# Fitting an antibody to a Sel1 repeat protein from Mannheimia

The target is a Sel1 repeat family protein from the bacterium Mannheimia, or possibly one domain of it. The site is largely helical and mixes aromatic and aliphatic side chains with charges of both signs.

Target sequence: MKKLLFLLTFFFSAQAIAFDPIEDGFARAAKALQKNNLKQAAEIWFPLAERGHAGSQIHFYYVITQDLEFAKSNPKVIPLLKKSAKYNEWEQVLLWKIYTEQQEFEKADYWLKKLAKTKEEAEQLFQKEKADAKTVLDDFMKLYR

The binder is an antibody Fv, which starts as: VH: QVQLQESGPGLVKPSETLSLTCTVSGFSISFDRLHWVRQAPGKGLEWLGVIYKDKDTDYNTPFTSRLTISVDTSKNQFSLKLSSVTAADTAVYYCARLRFLFKMHWGQGTLVTVSS VL: EIVLTQSPDFQSVTPKEKVTITCRASQSDQDRLHWYQQKPDQSPKLLIKHTFYLSSGIPSRFSGSGSGTDFTLTINSLEAEDAATYYCQQLRYYKWTFGQGTKLEIK

Here is the predicted structure of the unmutated complex.
């Protein structure tokens, strides 16, 4: 075989079966969610979100709205949220909730004021988005049956 | 229920300023990002710009010298002004709102014709 | 600056056929892509949010897929009411970017 034909065969084979770390992460996260393991799903999506993958970022937000345990226990989460919190309500509401649970009330109030006039309005907003996020995660699990 | 409605003159003369207002109900505009988009007849959607909650603006590059977006929170309205219009500015103009990445609401659109 | 290029620009399609529309982004890492349907004299209607998820009330014959720079809208069994122009949209940089549109007509 000519060296050129070998190289073409190699490239074709690599393209046909190339590993996709995003697709792998999504499939593993779906399995974690099917087992009701929110923490594991968050652990899977977080490093992908840190690398700037927008799809992983929003699914990470959907998961941590259901249970803040991962966000409270991982000190890298707040820095990630702050990178785009000026413009995005998801980062704002999550920073508010995380700081509130950490009893960092001055920091929590800073982010609350970007969302709503009162805590009651912000809480209603969060509960609605949490419920909507649960619906998306349920639909997501159906994609990976 | 969130609603947005555009209003303003349907006809503007060349070289004049196109001025539109978007009236919003169902939410307070002081907590949101608000966008203007237009669509020339038979053409695609063209993003014009955004006003943020802190009243900073970003405009699409071709419009930076002619476009002003502003907000009146007491009236729950935001506005677009496009100066020095030509026939190329004839379009349907939409106001739109995005919150939480997917909470998209569009106005019904208003046709503005630039003609002598 | 991100450019979204759709393909095809126009397609005439027989009812019940499968239709595939592509959207290619000039830069990767943009899985925050939406699909819109627009009928004449109407506002754009959100079909697919965040590449994959049907908007509320959208029939299941619509689906979205893709990652990185290549995204696809699929209509698995075209209905007459699906005759419209379809746009992809990306929001990653706080600036909205639209594809040029794909017009579907019914034969």

Binder residues carry the prefix VH or VL and are numbered sequentially along each chain. All structures and binding effects described here are computed, and none comes from a measurement. Each candidate makes one edit to the incumbent, the best design so far, and is judged against it.

## The first VH loop

With glutamine in place of VH Ile29, does predicted binding go down? Yes, it does, and the starting design remains the incumbent.

The isoleucine sits in CDR-H1 and makes no lasting contact with the target. With glutamine there, the complex cannot be modelled reliably, so contacts do not explain the drop. One possibility is that a hydrophobic side chain supports the loop from within, a job that a polar amide does poorly.

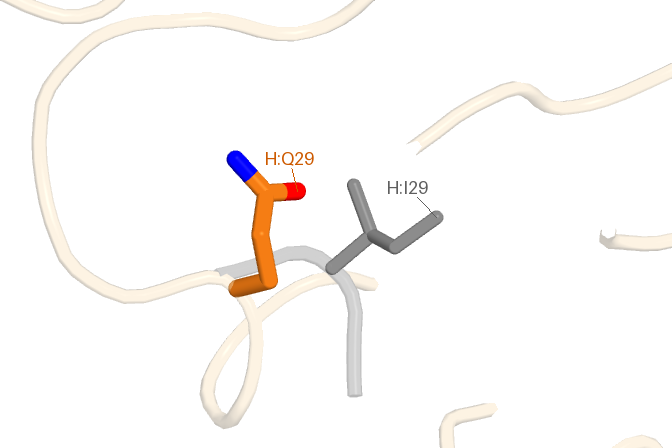
Glutamine (orange) in place of VH Ile29 (gray), overlaid on the incumbent's pose, with no target residue (blue in close-ups) near enough to draw. Throughout, dashed lines are the polar contacts of just the one model drawn; only those that persist from model to model count as bonds in the text.

For someone choosing what to order, does tyrosine in place of VH Arg33 look better or worse? Better: predicted binding improves, and this candidate becomes the incumbent.

The arginine forms a salt bridge with the target's Glu89 and a hydrogen bond to the backbone of Tyr87. Tyrosine keeps that hydrogen bond and lies against both residues, suggesting that a ring's broad surface is worth more here than a charge. Nearby, VH Asp32 is no longer close to the like charge of Glu89, which may also help. The gain comes even though VH Phe100 loses a backbone hydrogen bond to the target's Trp90 and VH Leu101 loses its contact with the same residue.

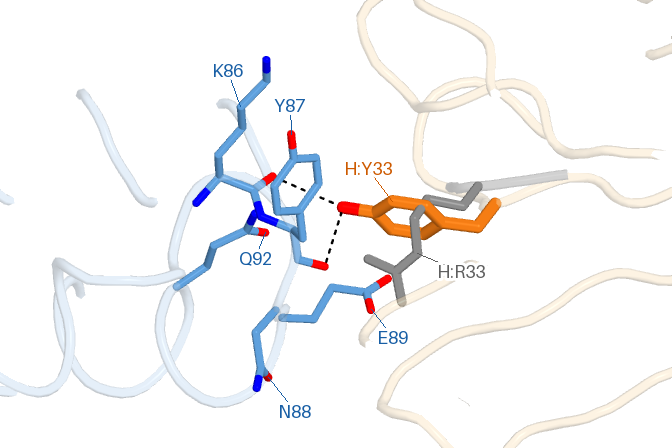
Tyrosine in place of VH Arg33, with target residues Lys86, Tyr87, Asn88, Glu89 and Gln92.

## The third VL loop

How does phenylalanine in place of VL Trp96 affect the bound state? It is predicted to stabilise it, and the edit is carried forward.

Neither ring at this CDR-L3 position has a consistent contact with the target, but several VH contacts shift. VH Tyr33 trades its hydrogen bond to the target's Tyr87 backbone for one to Gln92, VH Leu101 settles against Asn88, and VH Lys103 against Glu129. The benefit is probably indirect, perhaps because a smaller ring lets the neighbouring loops sit differently.

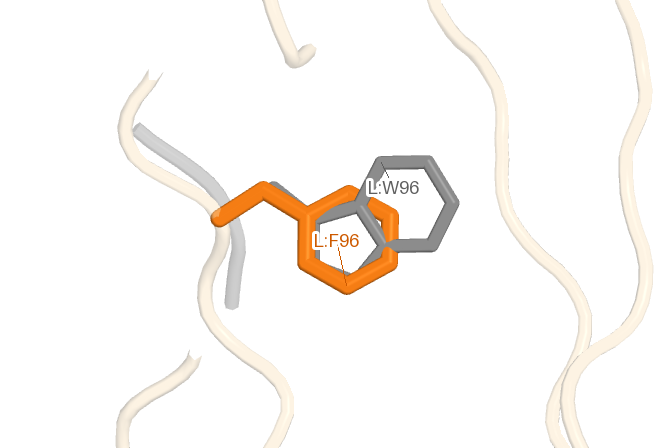
Phenylalanine in place of VL Trp96, with no target residue close enough to show.

Does leucine in place of VL Tyr94 make the binder less effective? No, it is predicted to bind more effectively, and this candidate takes over as incumbent.

The tyrosine rests on the target's Tyr87 and hydrogen bonds to its backbone. Leucine keeps only the nonpolar contact. A branched aliphatic side chain may fit this spot better, and a hydrogen bond can be worth little when its partners could bond to water instead.

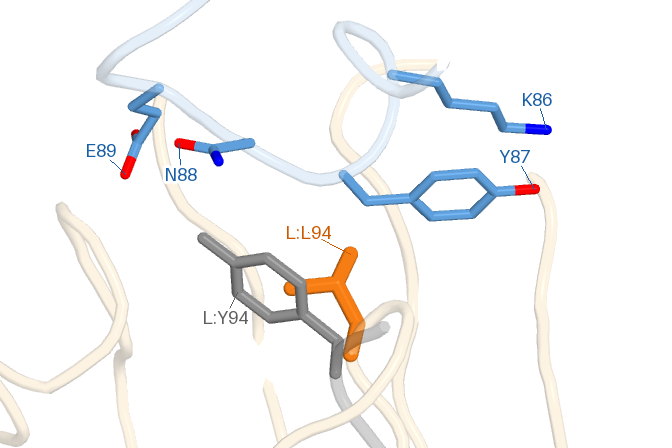
Leucine in place of VL Tyr94, beside target residues Lys86, Tyr87, Asn88 and Glu89.

## The first and second VL loops

Does predicted binding fall with valine in place of VL Arg32? No, it stays about level, and the incumbent keeps its arginine.

In the incumbent, this CDR-L1 residue leans on the target's Ala54 and Ile58 without forming a salt bridge. The shorter valine only grazes Ala54, and VL His50 also loses touch with Ile58. These contacts seem to contribute little, or their loss is offset in some way the contacts do not reveal.

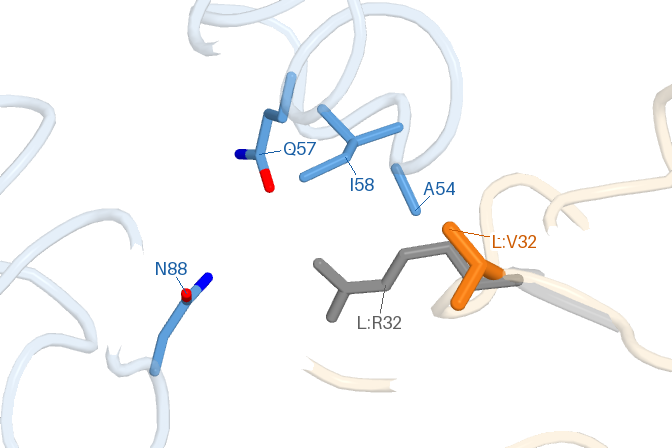
Valine in place of VL Arg32, with target residues Ala54, Gln57, Ile58 and Asn88.

Would tyrosine in place of VL Phe52 be a better or worse choice to order? Neither: predicted binding is about the same, so the incumbent stands.

Both rings at this CDR-L2 position lie against the target's Leu143. Tyrosine's extra hydroxyl picks up no hydrogen bond to the target, so the two side chains appear to do the same job.

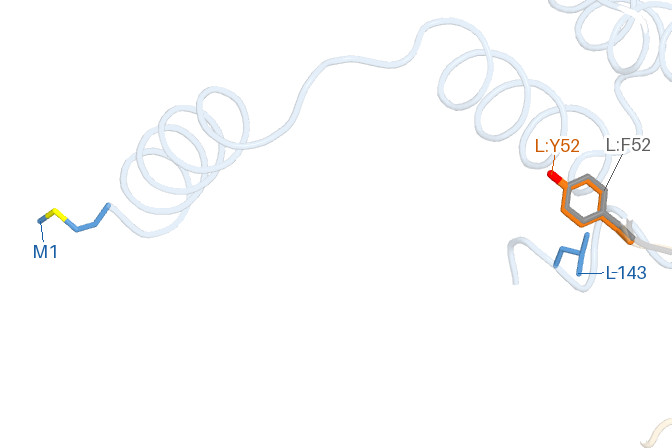
Tyrosine in place of VL Phe52, near target residues Met1 and Leu143.

What does threonine in place of VL Tyr53 do to the bound state? The modelled complex is destabilised, and the edit is dropped.

The tyrosine hydrogen bonds to the target's His59 and spreads across His59, Val136, Asp139 and Phe140. Threonine also has a hydroxyl, but merely brushes His59. Elsewhere, VL His50 loses its hold on the target's Tyr62 and VH Leu101 parts from Ile58. New contacts from VL Gln30 to the target's Gly52, His53 and Ala54 do not make up the difference. The likely lesson is that this patch needs the reach and area of a ring.

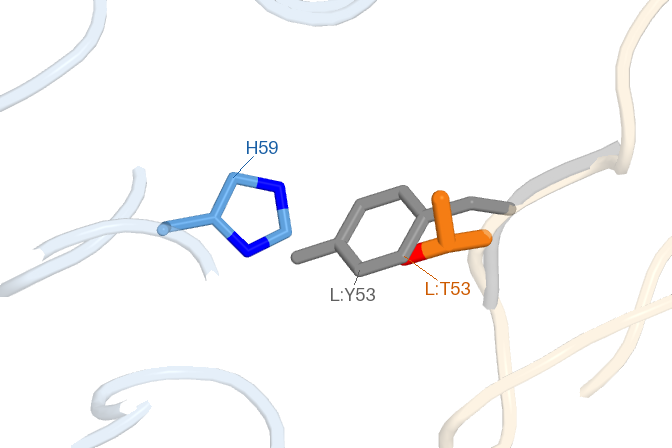
Threonine in place of VL Tyr53, beside target His59, with the incumbent overlaid on the candidate's pose.

## The third VH loop

Is the binder less effective with histidine in place of VH Arg99? Yes, its predicted binding is far weaker, and the arginine stays.

This CDR-H3 arginine forms a salt bridge with the target's Glu89, hydrogen bonds to the backbone of Leu115 and lies along Leu125. The histidine candidate yields no trustworthy bound structure, so its contacts are unknown. Being shorter and mostly neutral, histidine probably cannot cover the same ground.

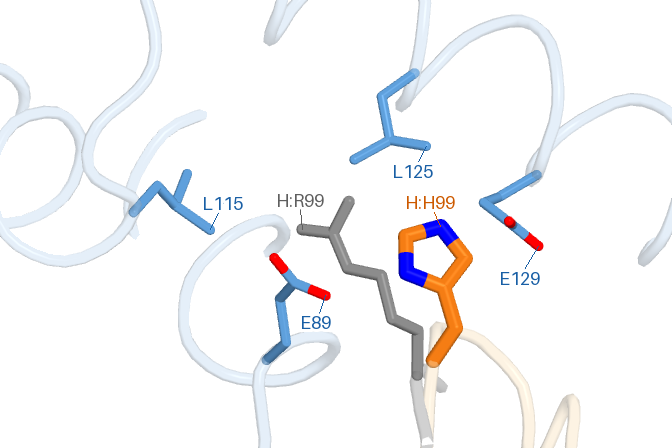
Histidine in place of VH Arg99, with target residues Glu89, Leu115, Leu125 and Glu129.

With leucine in place of VH Arg99, does predicted binding go down? Yes, steeply, and the incumbent is unchanged.

Again the binder cannot be placed with confidence. Leucine could in principle offer a greasy surface to the target's Leu125, but its side chain can supply neither the salt bridge nor the hydrogen bond. Together, the two replacements suggest that this position depends on a positive, hydrogen-bonding group at the end of a long arm.

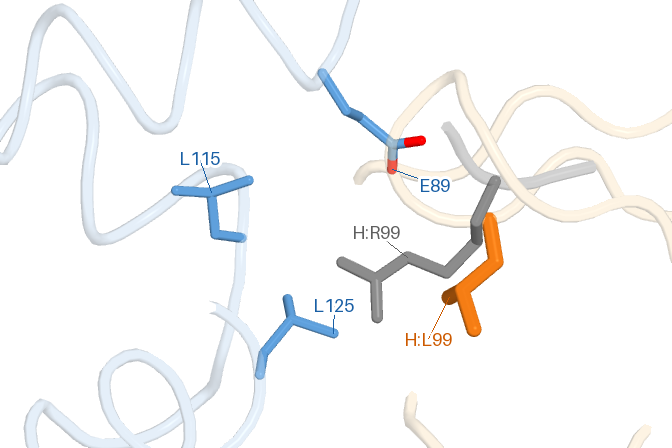
Leucine in place of VH Arg99, overlaid on the incumbent's pose, with target residues Glu89, Leu115 and Leu125.

As a design to order, is tyrosine in place of VH Lys103 better or worse than the incumbent? Worse: predicted binding drops, so the lysine is retained.

The lysine forms salt bridges with the target's Glu129 and Asp132, though it also sits near the like charge of Lys128. Tyrosine removes that repulsion but offers only a hydrogen bond to Asp132. Meanwhile, VH Leu101 loses contact with the target's Ile58, and VL Gln30 gains a backbone hydrogen bond with Gly55. Pairing with the acidic residues appears to be worth the cost of a positive neighbour.

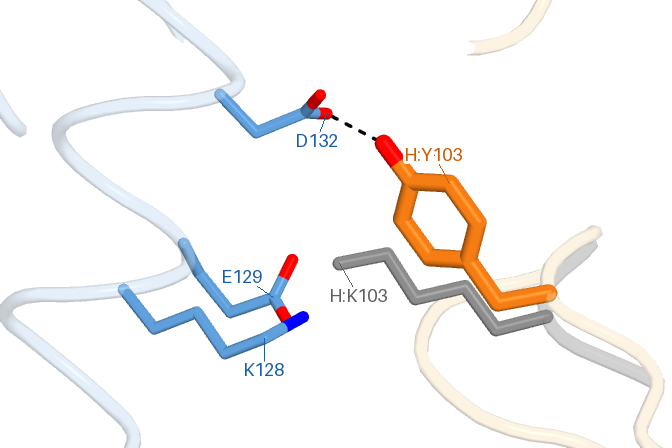
Tyrosine in place of VH Lys103, with target residues Lys128, Glu129 and Asp132.

How does the bound state respond to asparagine in place of VH Leu101? Its computed stability is essentially unaltered, and the edit is not kept.

Leucine nestles among the target's Ile58, Asn88 and Trp90. Asparagine, similar in size but polar, hydrogen bonds to Asn88 instead. VH Tyr33 gains a bond to that residue's backbone, VL Gln30 meets the target's His53, and VL His50 leaves Ile58. The new interactions may roughly repay the lost nonpolar contact.

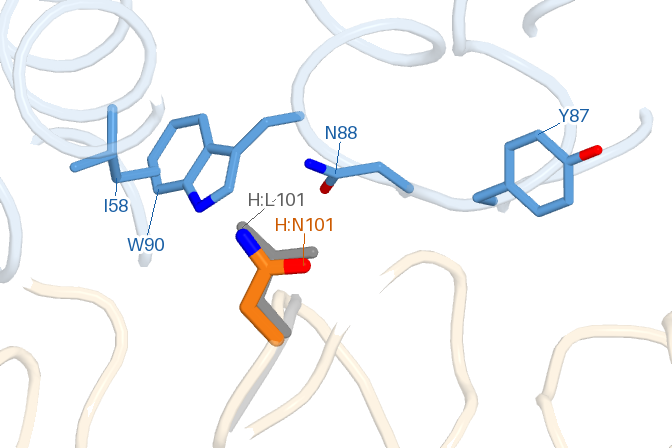
Asparagine in place of VH Leu101, among target residues Ile58, Tyr87, Asn88 and Trp90.

## Around the target's Tyr87 and Ala116

Does phenylalanine in place of VL Leu94 leave the binder less effective? Yes, it is expected to bind less well, and leucine stays.

Both side chains rest on the target's Tyr87. With phenylalanine, however, neighbouring VL Tyr93 loses its own contact with that residue, while VH Phe31 gains one with Lys114. Leucine now outranks both tyrosine and phenylalanine here, which suggests that the difficulty lies in the ring's bulk or shape more than in tyrosine's hydroxyl.

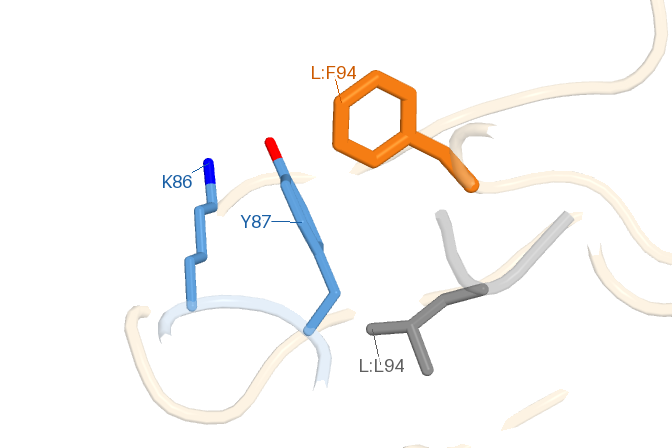
Phenylalanine in place of VL Leu94, beside target residues Lys86 and Tyr87.

Does predicted binding decline with leucine in place of VH Phe31? No, it holds roughly level, and the incumbent remains.

The phenylalanine, in CDR-H1, covers the target's Leu115, Ala116 and Lys117, where a helix gives way to a loop. Leucine touches Lys114 and Ala116 instead. A nonpolar side chain seems able to serve here without being aromatic.

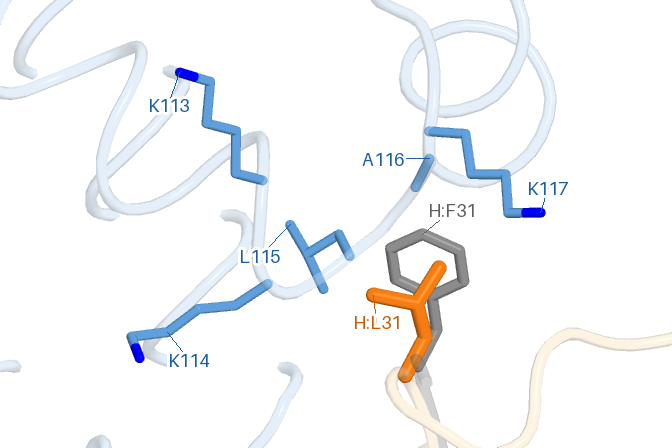
Leucine in place of VH Phe31, along target residues Lys113 to Lys117.

Would glutamate in place of VH Phe31 make a better or worse design to order? Much worse: predicted binding drops sharply, and the edit is set aside.

The target's nearby lysines might seem to invite an acid, but this candidate gives no dependable bound arrangement from which to read contacts. Since leucine is tolerated, a reasonable inference is that the surface around the target's Ala116 wants a nonpolar partner. A carboxylate is costly to strip of water, and flexible lysines need not repay that cost.

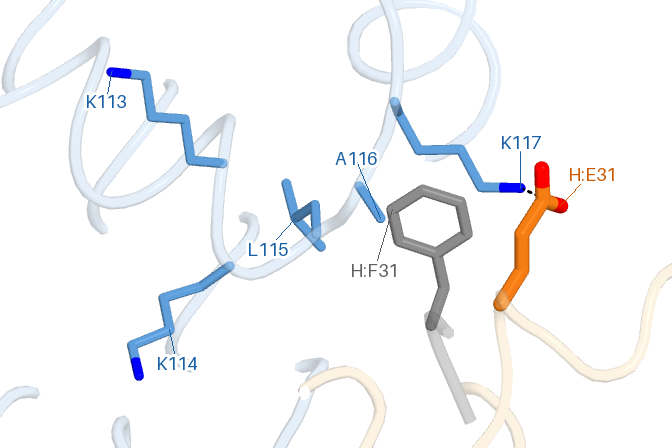
Glutamate in place of VH Phe31, along target residues Lys113 to Lys117.

## The interface as a whole

The best design overall carries tyrosine in place of VH Arg33, phenylalanine in place of VL Trp96 and leucine in place of VL Tyr94. Its predicted binding is far better than the starting design's, and its interface is modelled with confidence.

Its sequence is: VH: QVQLQESGPGLVKPSETLSLTCTVSGFSISFDYLHWVRQAPGKGLEWLGVIYKDKDTDYNTPFTSRLTISVDTSKNQFSLKLSSVTAADTAVYYCARLRFLFKMHWGQGTLVTVSS VL: EIVLTQSPDFQSVTPKEKVTITCRASQSDQDRLHWYQQKPDQSPKLLIKHTFYLSSGIPSRFSGSGSGTDFTLTINSLEAEDAATYYCQQLRYLKFTFGQGTKLEIK

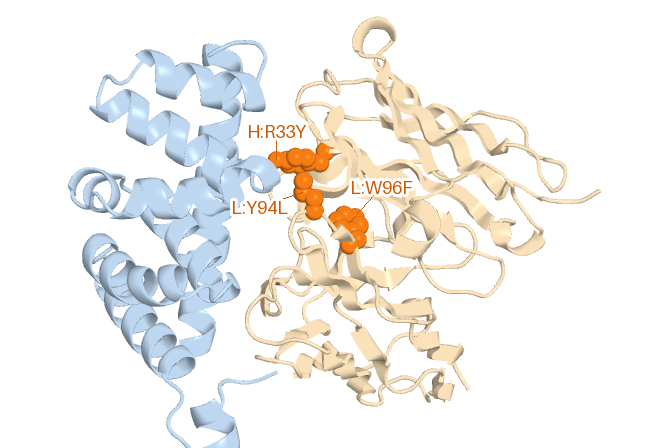
The whole final complex, with the target in pale blue, the binder in pale orange and the side chains that differ from the start as orange spheres.

The predictions favor long, positive side chains where CDR-H3 meets the target's acids: above all VH Arg99 at Glu89, and also VH Lys103 at Glu129 and Asp132. They favor rings that both pack and hydrogen bond, with VH Tyr33 lying against Tyr87 and Glu89, and VL Tyr53 against His59 and its neighbours. They also favor a hydrophobic residue at VH position 31, leucine at VL position 94, and phenylalanine over tryptophan at VL position 96.

Other contacts in the final model are untested by any edit. VH Phe100 lies against the target's Trp90 and Leu125, VH Lys53 pairs with Glu89, and VH Asp54 and VH Asp56 pair with Lys86.

VL positions 32 and 52 and VH position 101 tolerate the replacements tried. The changes to avoid, on these predictions, are removing the positive charge at VH position 99 or 103, shortening VL Tyr53, putting an aromatic ring at VL position 94, and placing an acid at VH position 31.